# Minibinder Helices Against a GAK System XXXCH Domain

The target is the GAK system XXXCH domain-containing protein from Oceanidesulfovibrio.

Target sequence: MNFKQIKVLMDECFSGIEEKAKAGEMPALDDVNEFIRLVKRMSMFTRDEWADDFEDFNYMANQLHHAVNKGELGNAIQIVESLNEAQTYCHQSHRY

Starting binder sequence: MLERIKRAGAEFERLLRRYKALSGENAAAQILEYRASVIRRAIEELERMSGEEGERKQRKFLPRLEFFLKLARKWLAVAEAAQ

Predicted starting complex, target first:
């Protein structure tokens, strides 16, 4: 599986997580688990120019898992927003 | 540019302290603490560097630091509105 294929799966998984968070609902733990597994697989393709930004992204993904496990809805929503903004930042910084 | 990075780092630390005072210790606060540690380590490394490589790393890090500040300000604003 290549970077493009993993990114598509990760983006699709994140879209479901984001939909729940925007509705004020807790993201499904199974979806968060899948998201973390996909982010970990994507780490195999990181390069020096975006490795630091990806490390931040990965840390946030793990903290989302923690918040969902603990039932911290407000924090989970904030973390999903931060993940979305981090993704947008990476696209603007590394796609220009 | 290093002095600008140091000032931004100090501002981030201030935002983190205010956020924790309002919202307590939680997963979101842990993200901010992690980012603060990234900033501190980056500043320590940049202080030991000079010449073209030092300038290149400063130029690369400043946008990332400004992004961290933007998000910290947004999170703090949400916490303040919840009072």
């Amino acid at each position: 599986m290549n970077f493009k294929q993993i990114k598509v799966l990760m983006d699709e998984c994140f879209s479901g997580i984001e939909e729940k968070a925007k509705a004020g609902e807790m993201p499904a733990l199974d979806d968060v688990n899948e998201f973390i597994r996909l982010v970990k697989r994507m780490s195999m393709f990181t390069r020096d120019e975006w490795a630091d930004d990806f490390e931040d992204f990965n840390y946030m993904a793990n903290q989302l898992h923690h918040a969902v496990n603990k039932g911290e809805l407000g924090n989970a929503i904030q973390i999903v927003e931060s993940l979305n903004e981090a993704q947008t930042y990476c696209h603007q910084s590394h796609r220009y | 540019m290093l002095e600008r990075i140091k000032r931004a780092g100090a501002e981030f630390e201030r935002l983190l302290r205010r956020y924790k005072a309002l919202s307590g210790e939680n997963a979101a606060a842990q993200i901010l603490e992690y980012r603060a540690s990234v900033i501190r380590r980056a500043i320590e490394e940049l202080e030991r560097m000079s010449g073209e490589e030092g300038e290149r790393k400063q130029r690369k890090f400043l946008p990332r630091l400004e992004f961290f500040l933007k998000l910290a300000r947004k999170w703090l604003a949400v916490a303040e509105a919840a009072q």

Every structure and every effect on binding described here is computed by a prediction model, a reasonable guess at best, and none has been measured.

## Helix 2 near Gln63 and helix 3 near Glu85

What happens when the starting binder takes three replacements together, Ala27→Ser and Gln30→Ser on helix 2 and Leu71→Ile on helix 3?

Prediction: the mutant is expected to be a much stronger binder than the starting design, and it becomes the parent. Ala27 only grazes the target, whereas Ser27 packs on the target's Gln63 and Ala67. Its side chain hydrogen-bonds to the backbone of Ala67 and to Glu72, and its own backbone also bonds to Glu72. Ser30 packs on Gln63, which Gln30 merely brushed. At the other site, Ile71 touches the target's Glu85 more lightly than Leu71 did, and the binder's Asn26 stops packing on the target's Asn75. The small, polar Ser27 probably suits this spot, but the three replacements are not separated.

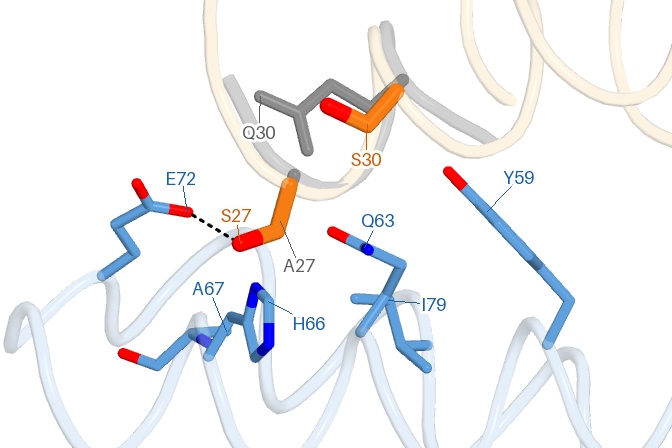
Close-up of Ala27→Ser and Gln30→Ser, with the old side chains gray, the new ones orange, and the target's Tyr59, Gln63, His66, Ala67, Glu72 and Ile79 blue. Throughout, dashed lines are the polar contacts of just the one model drawn; the description keeps to bonds found in a majority of the models.

What does Phe67→Glu, a single replacement on helix 3, do to the new parent?

Prediction: this mutant is expected to be a stronger binder, and it takes over as the parent. The contacts do not explain why. Phe67 packs on the target's Glu85, Ala86 and Tyr89, while Glu67 brings a negative charge close to the negative Glu85, which should be unfavorable. A hydrogen bond from the backbone of the binder's Arg64 to the target's Tyr89 also disappears. The gain is best held as a prediction without a visible cause.

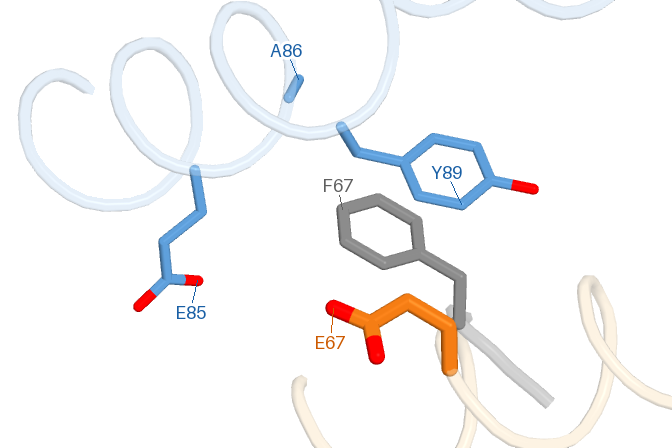
Close-up of Phe67→Glu, with the target's Glu85, Ala86 and Tyr89.

## Ser27, Arg64 and the target surfaces they face

How does the parent respond to Lys6→Arg on helix 1, Ser27→Pro and Arg35→Met on helix 2, and Phe68→Gln on helix 3?

Prediction: the mutant is expected to be a much weaker binder, so the parent stays. The model cannot settle how this mutant sits on the target, which leaves only the parent's contacts to reason from. There, Ser27 holds the target's Gln63, Ala67 and Glu72, Arg35 forms a salt bridge with Asp56, and Phe68 packs on Asp56. Lys6 has no steady target contact. Proline lacks the serine hydroxyl, a likely part of the loss, though four replacements share the blame.

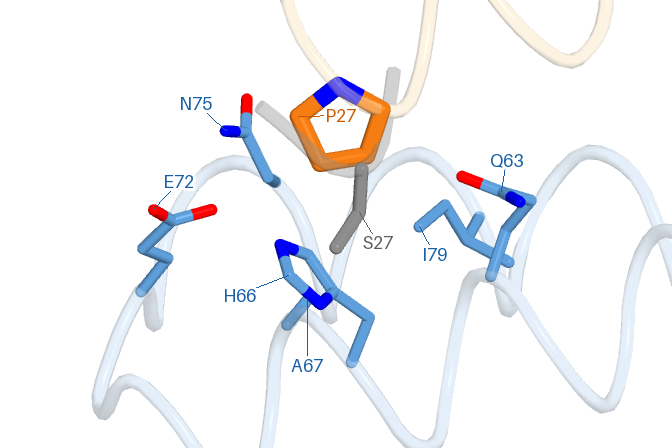
Close-up of Ser27→Pro, with the target's Gln63, His66, Ala67, Glu72, Asn75 and Ile79.

What if the parent instead receives Tyr19→Ile on helix 1, Asn26→His in the loop before helix 2, and Arg64→His and Ile71→Phe on helix 3?

Prediction: a much weaker binder is expected, and the parent is kept. No dependable placement emerges for the mutant. In the parent, Arg64 packs on the target's Asp52, hydrogen-bonds to its backbone and pairs in a salt bridge with Asp53. Asn26 hydrogen-bonds to the target's Asn75, while Tyr19 and Ile71 make only light contact. Histidine is smaller than arginine and less reliably charged, so it may serve the acidic patch poorly. The other three replacements could contribute too.

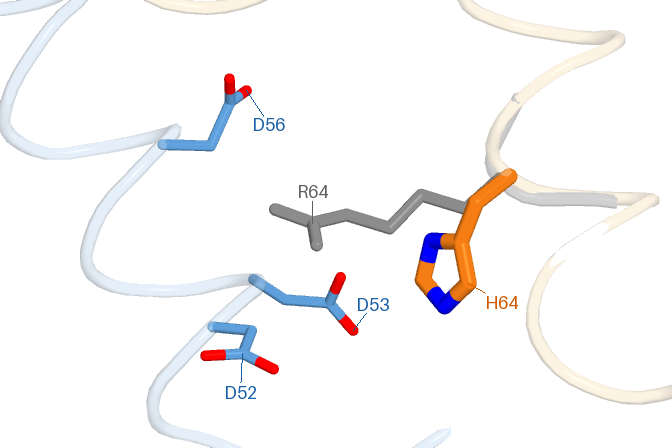
Close-up of Arg64→His, with the mutant laid onto the earlier design's pose and the target's Asp52, Asp53 and Asp56 shown.

## Leu62 on helix 3 and the surface around Asp56

Does the single replacement Leu62→Tyr on helix 3 matter to the parent?

Prediction: it does, since the mutant is expected to be a much weaker binder, and the parent remains. Yet neither Leu62 nor Tyr62 has a steady contact with the target. The only interface change is that the binder's Ser30 no longer packs on the target's Gln63, which seems too little to account for such a drop. Tyrosine is larger and more polar than leucine, so it may disturb the binder itself, but the contacts cannot show this.

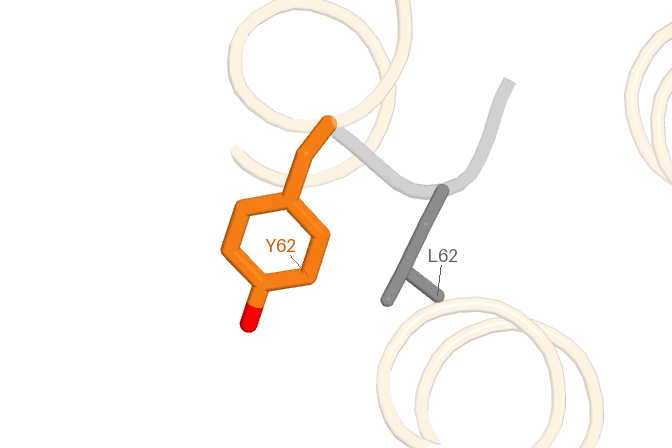
Close-up of Leu62→Tyr, where no target residue is close enough to be drawn.

How does the parent fare with Tyr34→Phe and Arg35→Gln on helix 2 and Lys74→Tyr on helix 3?

Prediction: the expected result is a much weaker binder, and the parent carries on. The mutant's position on the target is too uncertain to read. What the parent stands to lose is clear: Tyr34 packs on the target's Asp56 and Tyr59, Arg35 pairs with Asp56, and Lys74 forms salt bridges with Glu81 and Glu85. Tyrosine at position 74 has no positive charge to offer those glutamates, a plausible part of the problem, but not one isolated here.

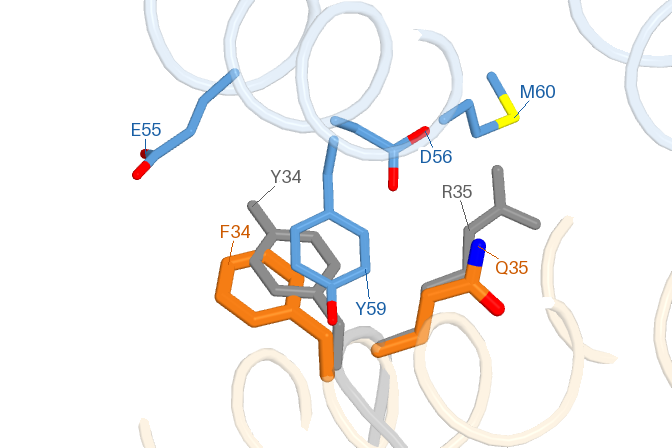
Close-up of Tyr34→Phe and Arg35→Gln, with the mutant laid onto the earlier design's pose and the target's Glu55, Asp56, Tyr59 and Met60 shown.

## The helix 2 start and the outer half of helix 3

Four replacements go into the parent: Asn26→Ala, Ser30→Thr, Ile71→Leu and Lys74→Arg. Are such modest changes tolerated together?

Prediction: they are not, for the mutant is expected to be a much weaker binder, and the parent is retained. Its placement on the target is left unresolved. Ala26 cannot replace the side-chain hydrogen bond between Asn26 and the target's Asn75. Still, that is one small contact, and Arg74 keeps the positive charge that Lys74 presents to Glu81 and Glu85. Ser30 packs on the target's Gln63 and Ile71 barely meets Ser82. The contacts do not explain so large a fall.

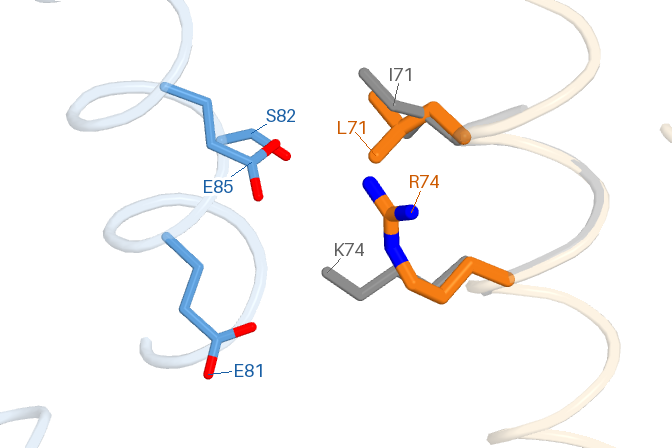
Close-up of Ile71→Leu and Lys74→Arg, with the mutant laid onto the earlier design's pose and the target's Glu81, Ser82 and Glu85 shown.

What follows from putting Tyr19→Phe, Ser27→Gly and Trp75→Tyr, one on each helix, into the parent?

Prediction: this mutant, too, is expected to be a much weaker binder, and the parent is unchanged. The model gives it no reliable position. Glycine has no side chain to take over the contacts of Ser27 with the target's Gln63, Ala67 and Glu72, which may well hurt. Trp75 packs on the target's Gln78, and Tyr19 has only a slight contact with Asn75. The separate shares of the three replacements remain unknown.

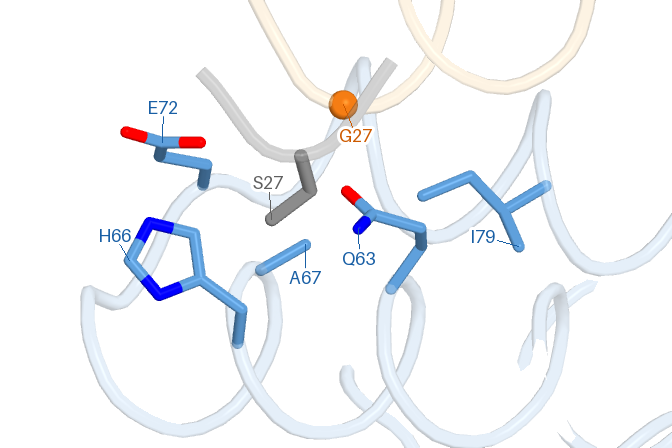
Close-up of Ser27→Gly, with the target's Gln63, His66, Ala67, Glu72 and Ile79.

## Arg59 and the spread from Asn26 to Lys74

What does reversing a charge do at the start of helix 3, through Arg59→Glu alone?

Prediction: the mutant is expected to bind about as well as the parent, which is not replaced. Neither Arg59 nor Glu59 has a steady contact with the target. That fits the flat result: this side chain appears to lie outside the working interface.

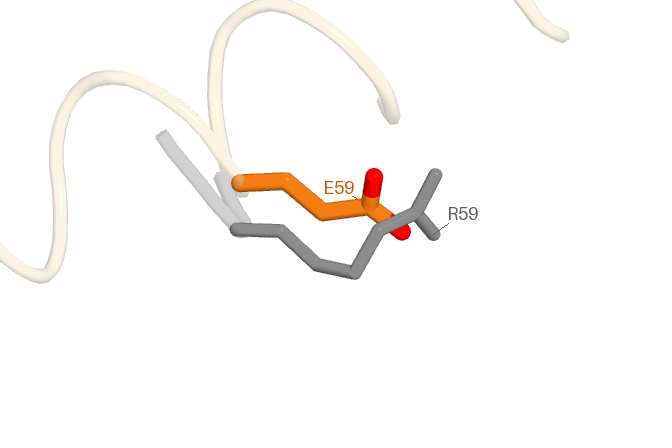
Close-up of Arg59→Glu, where no target residue is close enough to be drawn.

Now the parent takes Asn26→Ser, Ser30→Gln, Arg35→Phe and Lys74→Arg. Where does the balance fall?

Prediction: binding is expected to be about the same, and the parent stays in place. Ser26 and Gln30 touch the target only lightly, at Glu72 and Asn75 and at Tyr59 and Gln63 respectively. Phe35 gives up the salt bridge with the target's Asp56 and packs on Met60. Arg74 keeps its salt bridge with Glu85 but not the one with Glu81. Elsewhere, the binder's Ala28 now packs on Asn75, Tyr34 hydrogen-bonds to Asp56, and Arg64 shifts its salt bridge from Asp53 to Asp52, while Ser27 loses its bond to the backbone of Gln63. Gains and losses may simply offset one another.

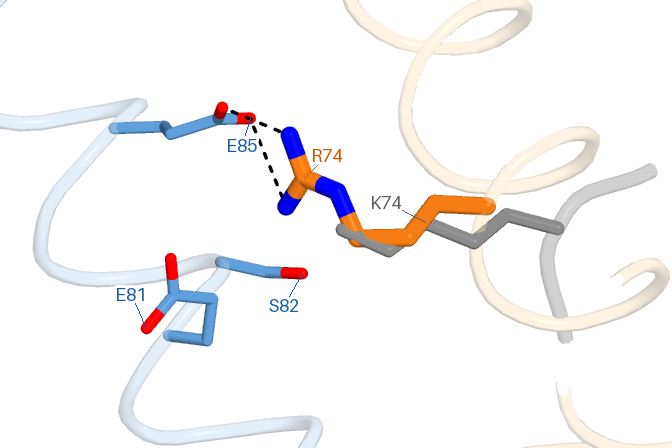
Close-up of Lys74→Arg, with the target's Glu81, Ser82 and Glu85.

## The patch of Asp56, Tyr59 and Met60

Can the parent accept Ile31→Met and Arg35→Gln on helix 2 with Phe68→Asn on helix 3?

Prediction: a much weaker binder is expected, and the parent holds. The mutant has no trustworthy placement. In the parent, Ile31 packs on the target's Tyr59, Met60, Gln63 and Ile79, Arg35 pairs with Asp56, and Phe68 packs on Asp56. Asparagine is smaller than phenylalanine and not aromatic, so it probably fills the site at 68 less well. The shares of Met31 and Gln35 cannot be told apart from it.

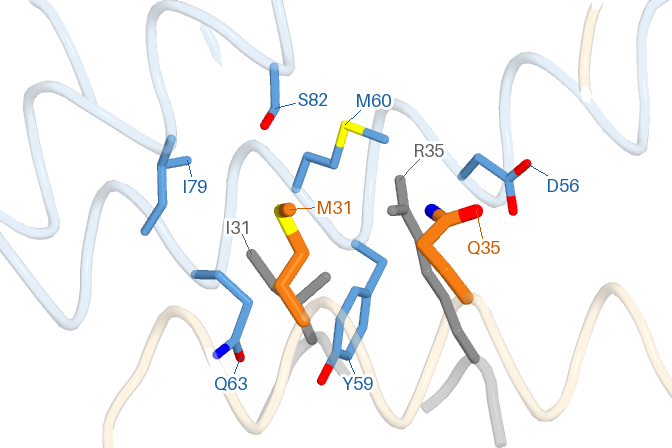
Close-up of Ile31→Met and Arg35→Gln, with the target's Asp56, Tyr59, Met60, Gln63, Ile79 and Ser82.

Would Arg35→Thr, Phe68→Leu and Ile71→Gly serve the parent any differently?

Prediction: the mutant is expected to be a much weaker binder, and the parent is kept. Once again, its pose is too doubtful to interpret. Leu68 is greasy like Phe68 but lacks the aromatic ring that packs on the target's Asp56. Thr35 cannot form the salt bridge that Arg35 makes with Asp56, and Gly71 removes a side chain that only skims Ser82. Losing the ring may matter, though it is not tested alone.

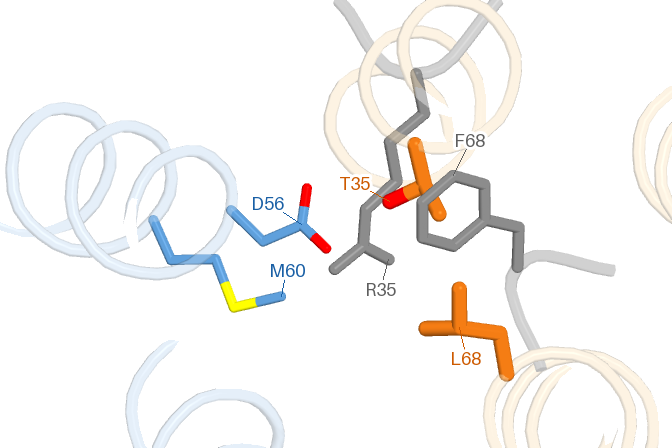
Close-up of Arg35→Thr and Phe68→Leu, with the target's Asp56 and Met60.

## The Glu85, Ala86 and Tyr89 surface

What becomes of the parent with Asn26→Ser, Arg35→Phe, Pro63→Lys and Glu67→Phe?

Prediction: the mutant is expected to be a stronger binder, and it becomes the new parent. Phe67 returns to packing on the target's Glu85, Ala86 and Tyr89, replacing a negative charge near Glu85. Lys63 makes slight contact with Tyr89, where Pro63 had none that was steady. Phe35 packs on Met60 instead of pairing with Asp56, and Ser26 rests lightly against Glu72 and Asn75. The binder's Tyr34 gains hydrogen bonds to Asp56 and its backbone, and Ala28 packs on Asn75. Ser27 loses its bond to the backbone of Gln63, and Arg64 its salt bridge with Asp53. Relief of the like charge is a reasonable partial cause, but Glu67 was itself predicted to help earlier, so the value of Phe67 may depend on its companions.

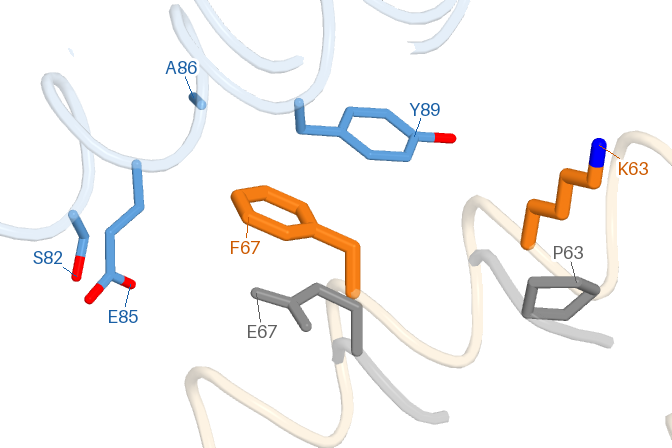
Close-up of Glu67→Phe and Pro63→Lys, with the target's Ser82, Glu85, Ala86 and Tyr89.

## Arg64 and its neighbors on both helices

How does this parent take Ser30→Thr on helix 2 with Arg64→Leu and Lys70→His on helix 3?

Prediction: it is expected to become a much weaker binder, so the parent stands. Arg64 forms salt bridges with the target's Asp52 and Asp56, packs on Asp52 and hydrogen-bonds to its backbone. Leu64 instead packs on Tyr89, to which its backbone also hydrogen-bonds. Thr30 packs on Tyr59 as well as Gln63, and His70 gains a hydrogen bond to Glu85, so those two sites look no poorer. Elsewhere, Ile31 no longer packs on Tyr59, and Tyr34 and Lys60 lose bonds to the backbones of Asp56 and Glu49. An uncharged leucine facing aspartates is the likeliest weakness.

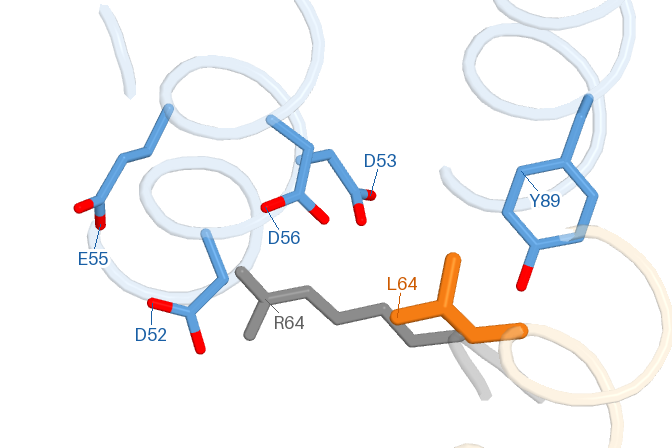
Close-up of Arg64→Leu, with the target's Asp52, Asp53, Glu55, Asp56 and Tyr89.

And if the parent receives Tyr19→Trp, Tyr34→Gln, Phe35→Val and Arg64→Gln?

Prediction: a much weaker binder is expected, and the parent does not change. The mutant cannot be placed with any assurance. Glutamine is polar but uncharged, so it cannot restore the salt bridges of Arg64 with the target's Asp52 and Asp56. Gln34 also lacks the aromatic ring with which Tyr34 packs on Asp56 and Tyr59, and Val35 is smaller than the Phe35 that packs on Met60. Tyr19 only grazes Asn75. Several losses may add up here.

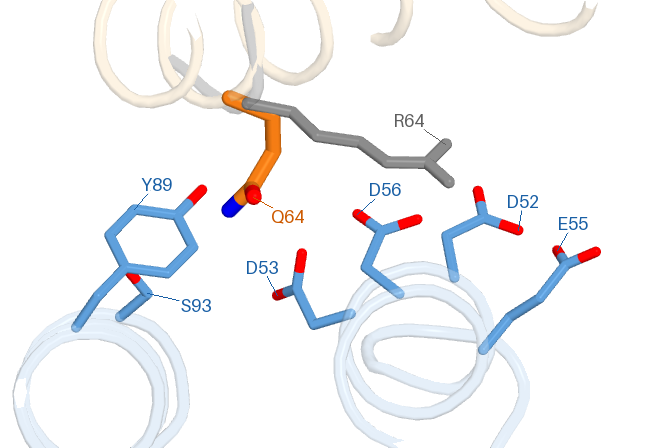
Close-up of Arg64→Gln, with the mutant laid onto the earlier design's pose and the target's Asp52, Asp53, Glu55, Asp56, Tyr89 and Ser93 shown.

What do three helix 3 replacements, Arg64→Asn, Trp75→Gln and Val78→Ser, do to the parent?

Prediction: the mutant is expected to be a much weaker binder, and the parent is retained. Asn64 hydrogen-bonds to the target's Tyr89 but loses every contact Arg64 had with Asp52 and Asp56. Gln75 keeps contact with Gln78 and Ser82 but no longer packs on Ile79, and Ser78 touches the target only lightly. The binder's Lys70 gains a salt bridge with Glu85 and Phe35 packs on Asp56, while Ser27 loses its bonds to Glu72. The missing charge at 64 again looks costly, though the smaller side chains at 75 and 78 may add to it.

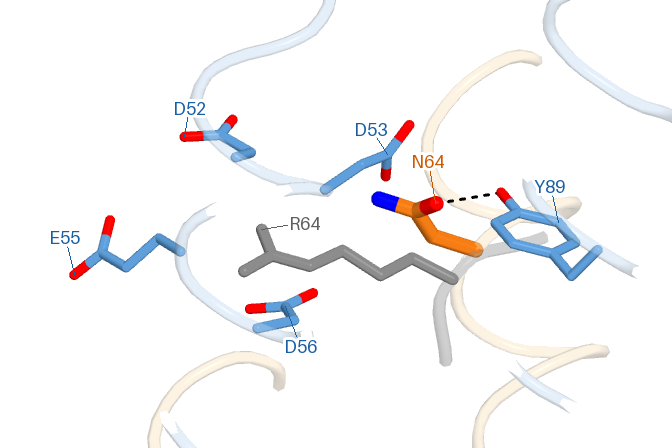
Close-up of Arg64→Asn, with the target's Asp52, Asp53, Glu55, Asp56 and Tyr89.

## The whole interface

The best design overall is the mutant that combined Ser26, Phe35, Lys63 and Phe67 with the earlier Ser27, Ser30 and Ile71. It is predicted to be a much stronger binder than the starting design.

Final binder sequence: MLERIKRAGAEFERLLRRYKALSGESSAASILEYFASVIRRAIEELERMSGEEGERKQRKFLKRLEFFLKIARKWLAVAEAAQ

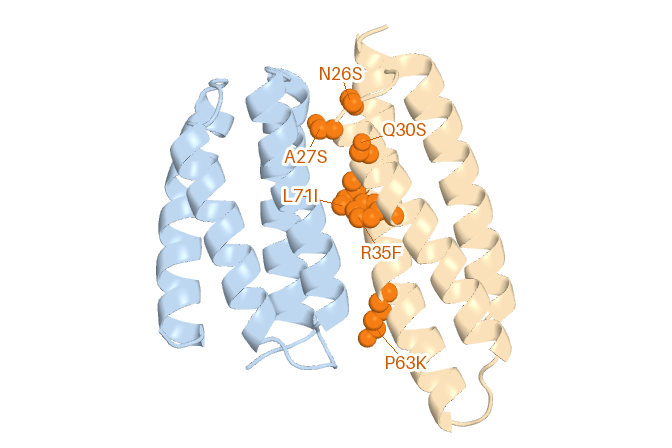
The whole final complex, with the target pale blue, the binder pale orange, and the side chains that differ from the start shown as orange spheres.

## What this target wants from a binder

The predictions favor a positive charge facing the target's acidic patch. Arg64 meets Asp52 and Asp56, and histidine, leucine, glutamine and asparagine there all appear in much weaker mutants, though always with other replacements. Farther along helix 3, Lys74 faces Glu85. Arginine appears there in one mutant that holds level and one that falls, so keeping the charge is sensible but no guarantee.

They also favor a small, polar Ser27 against Gln63, Ala67 and Glu72; alanine, proline and glycine all belong to weaker designs. Aromatic side chains are the better choice at Tyr34, Phe68 and Trp75, and a greasy Ile31 suits Tyr59, Met60 and Ile79. These, too, were only tested in company.

Some positions are less settled. Position 35 accepts arginine, which pairs with Asp56, or phenylalanine, which packs on Met60. Position 67 has improved with glutamate and, alongside other replacements, with phenylalanine. Leu62 is worth leaving alone despite its lack of target contact, because its replacement by tyrosine was tested singly, whereas Arg59 seems free to vary. What to avoid, on these predictions, is removing the charge at 64, the hydroxyl at 27 or the ring at 68.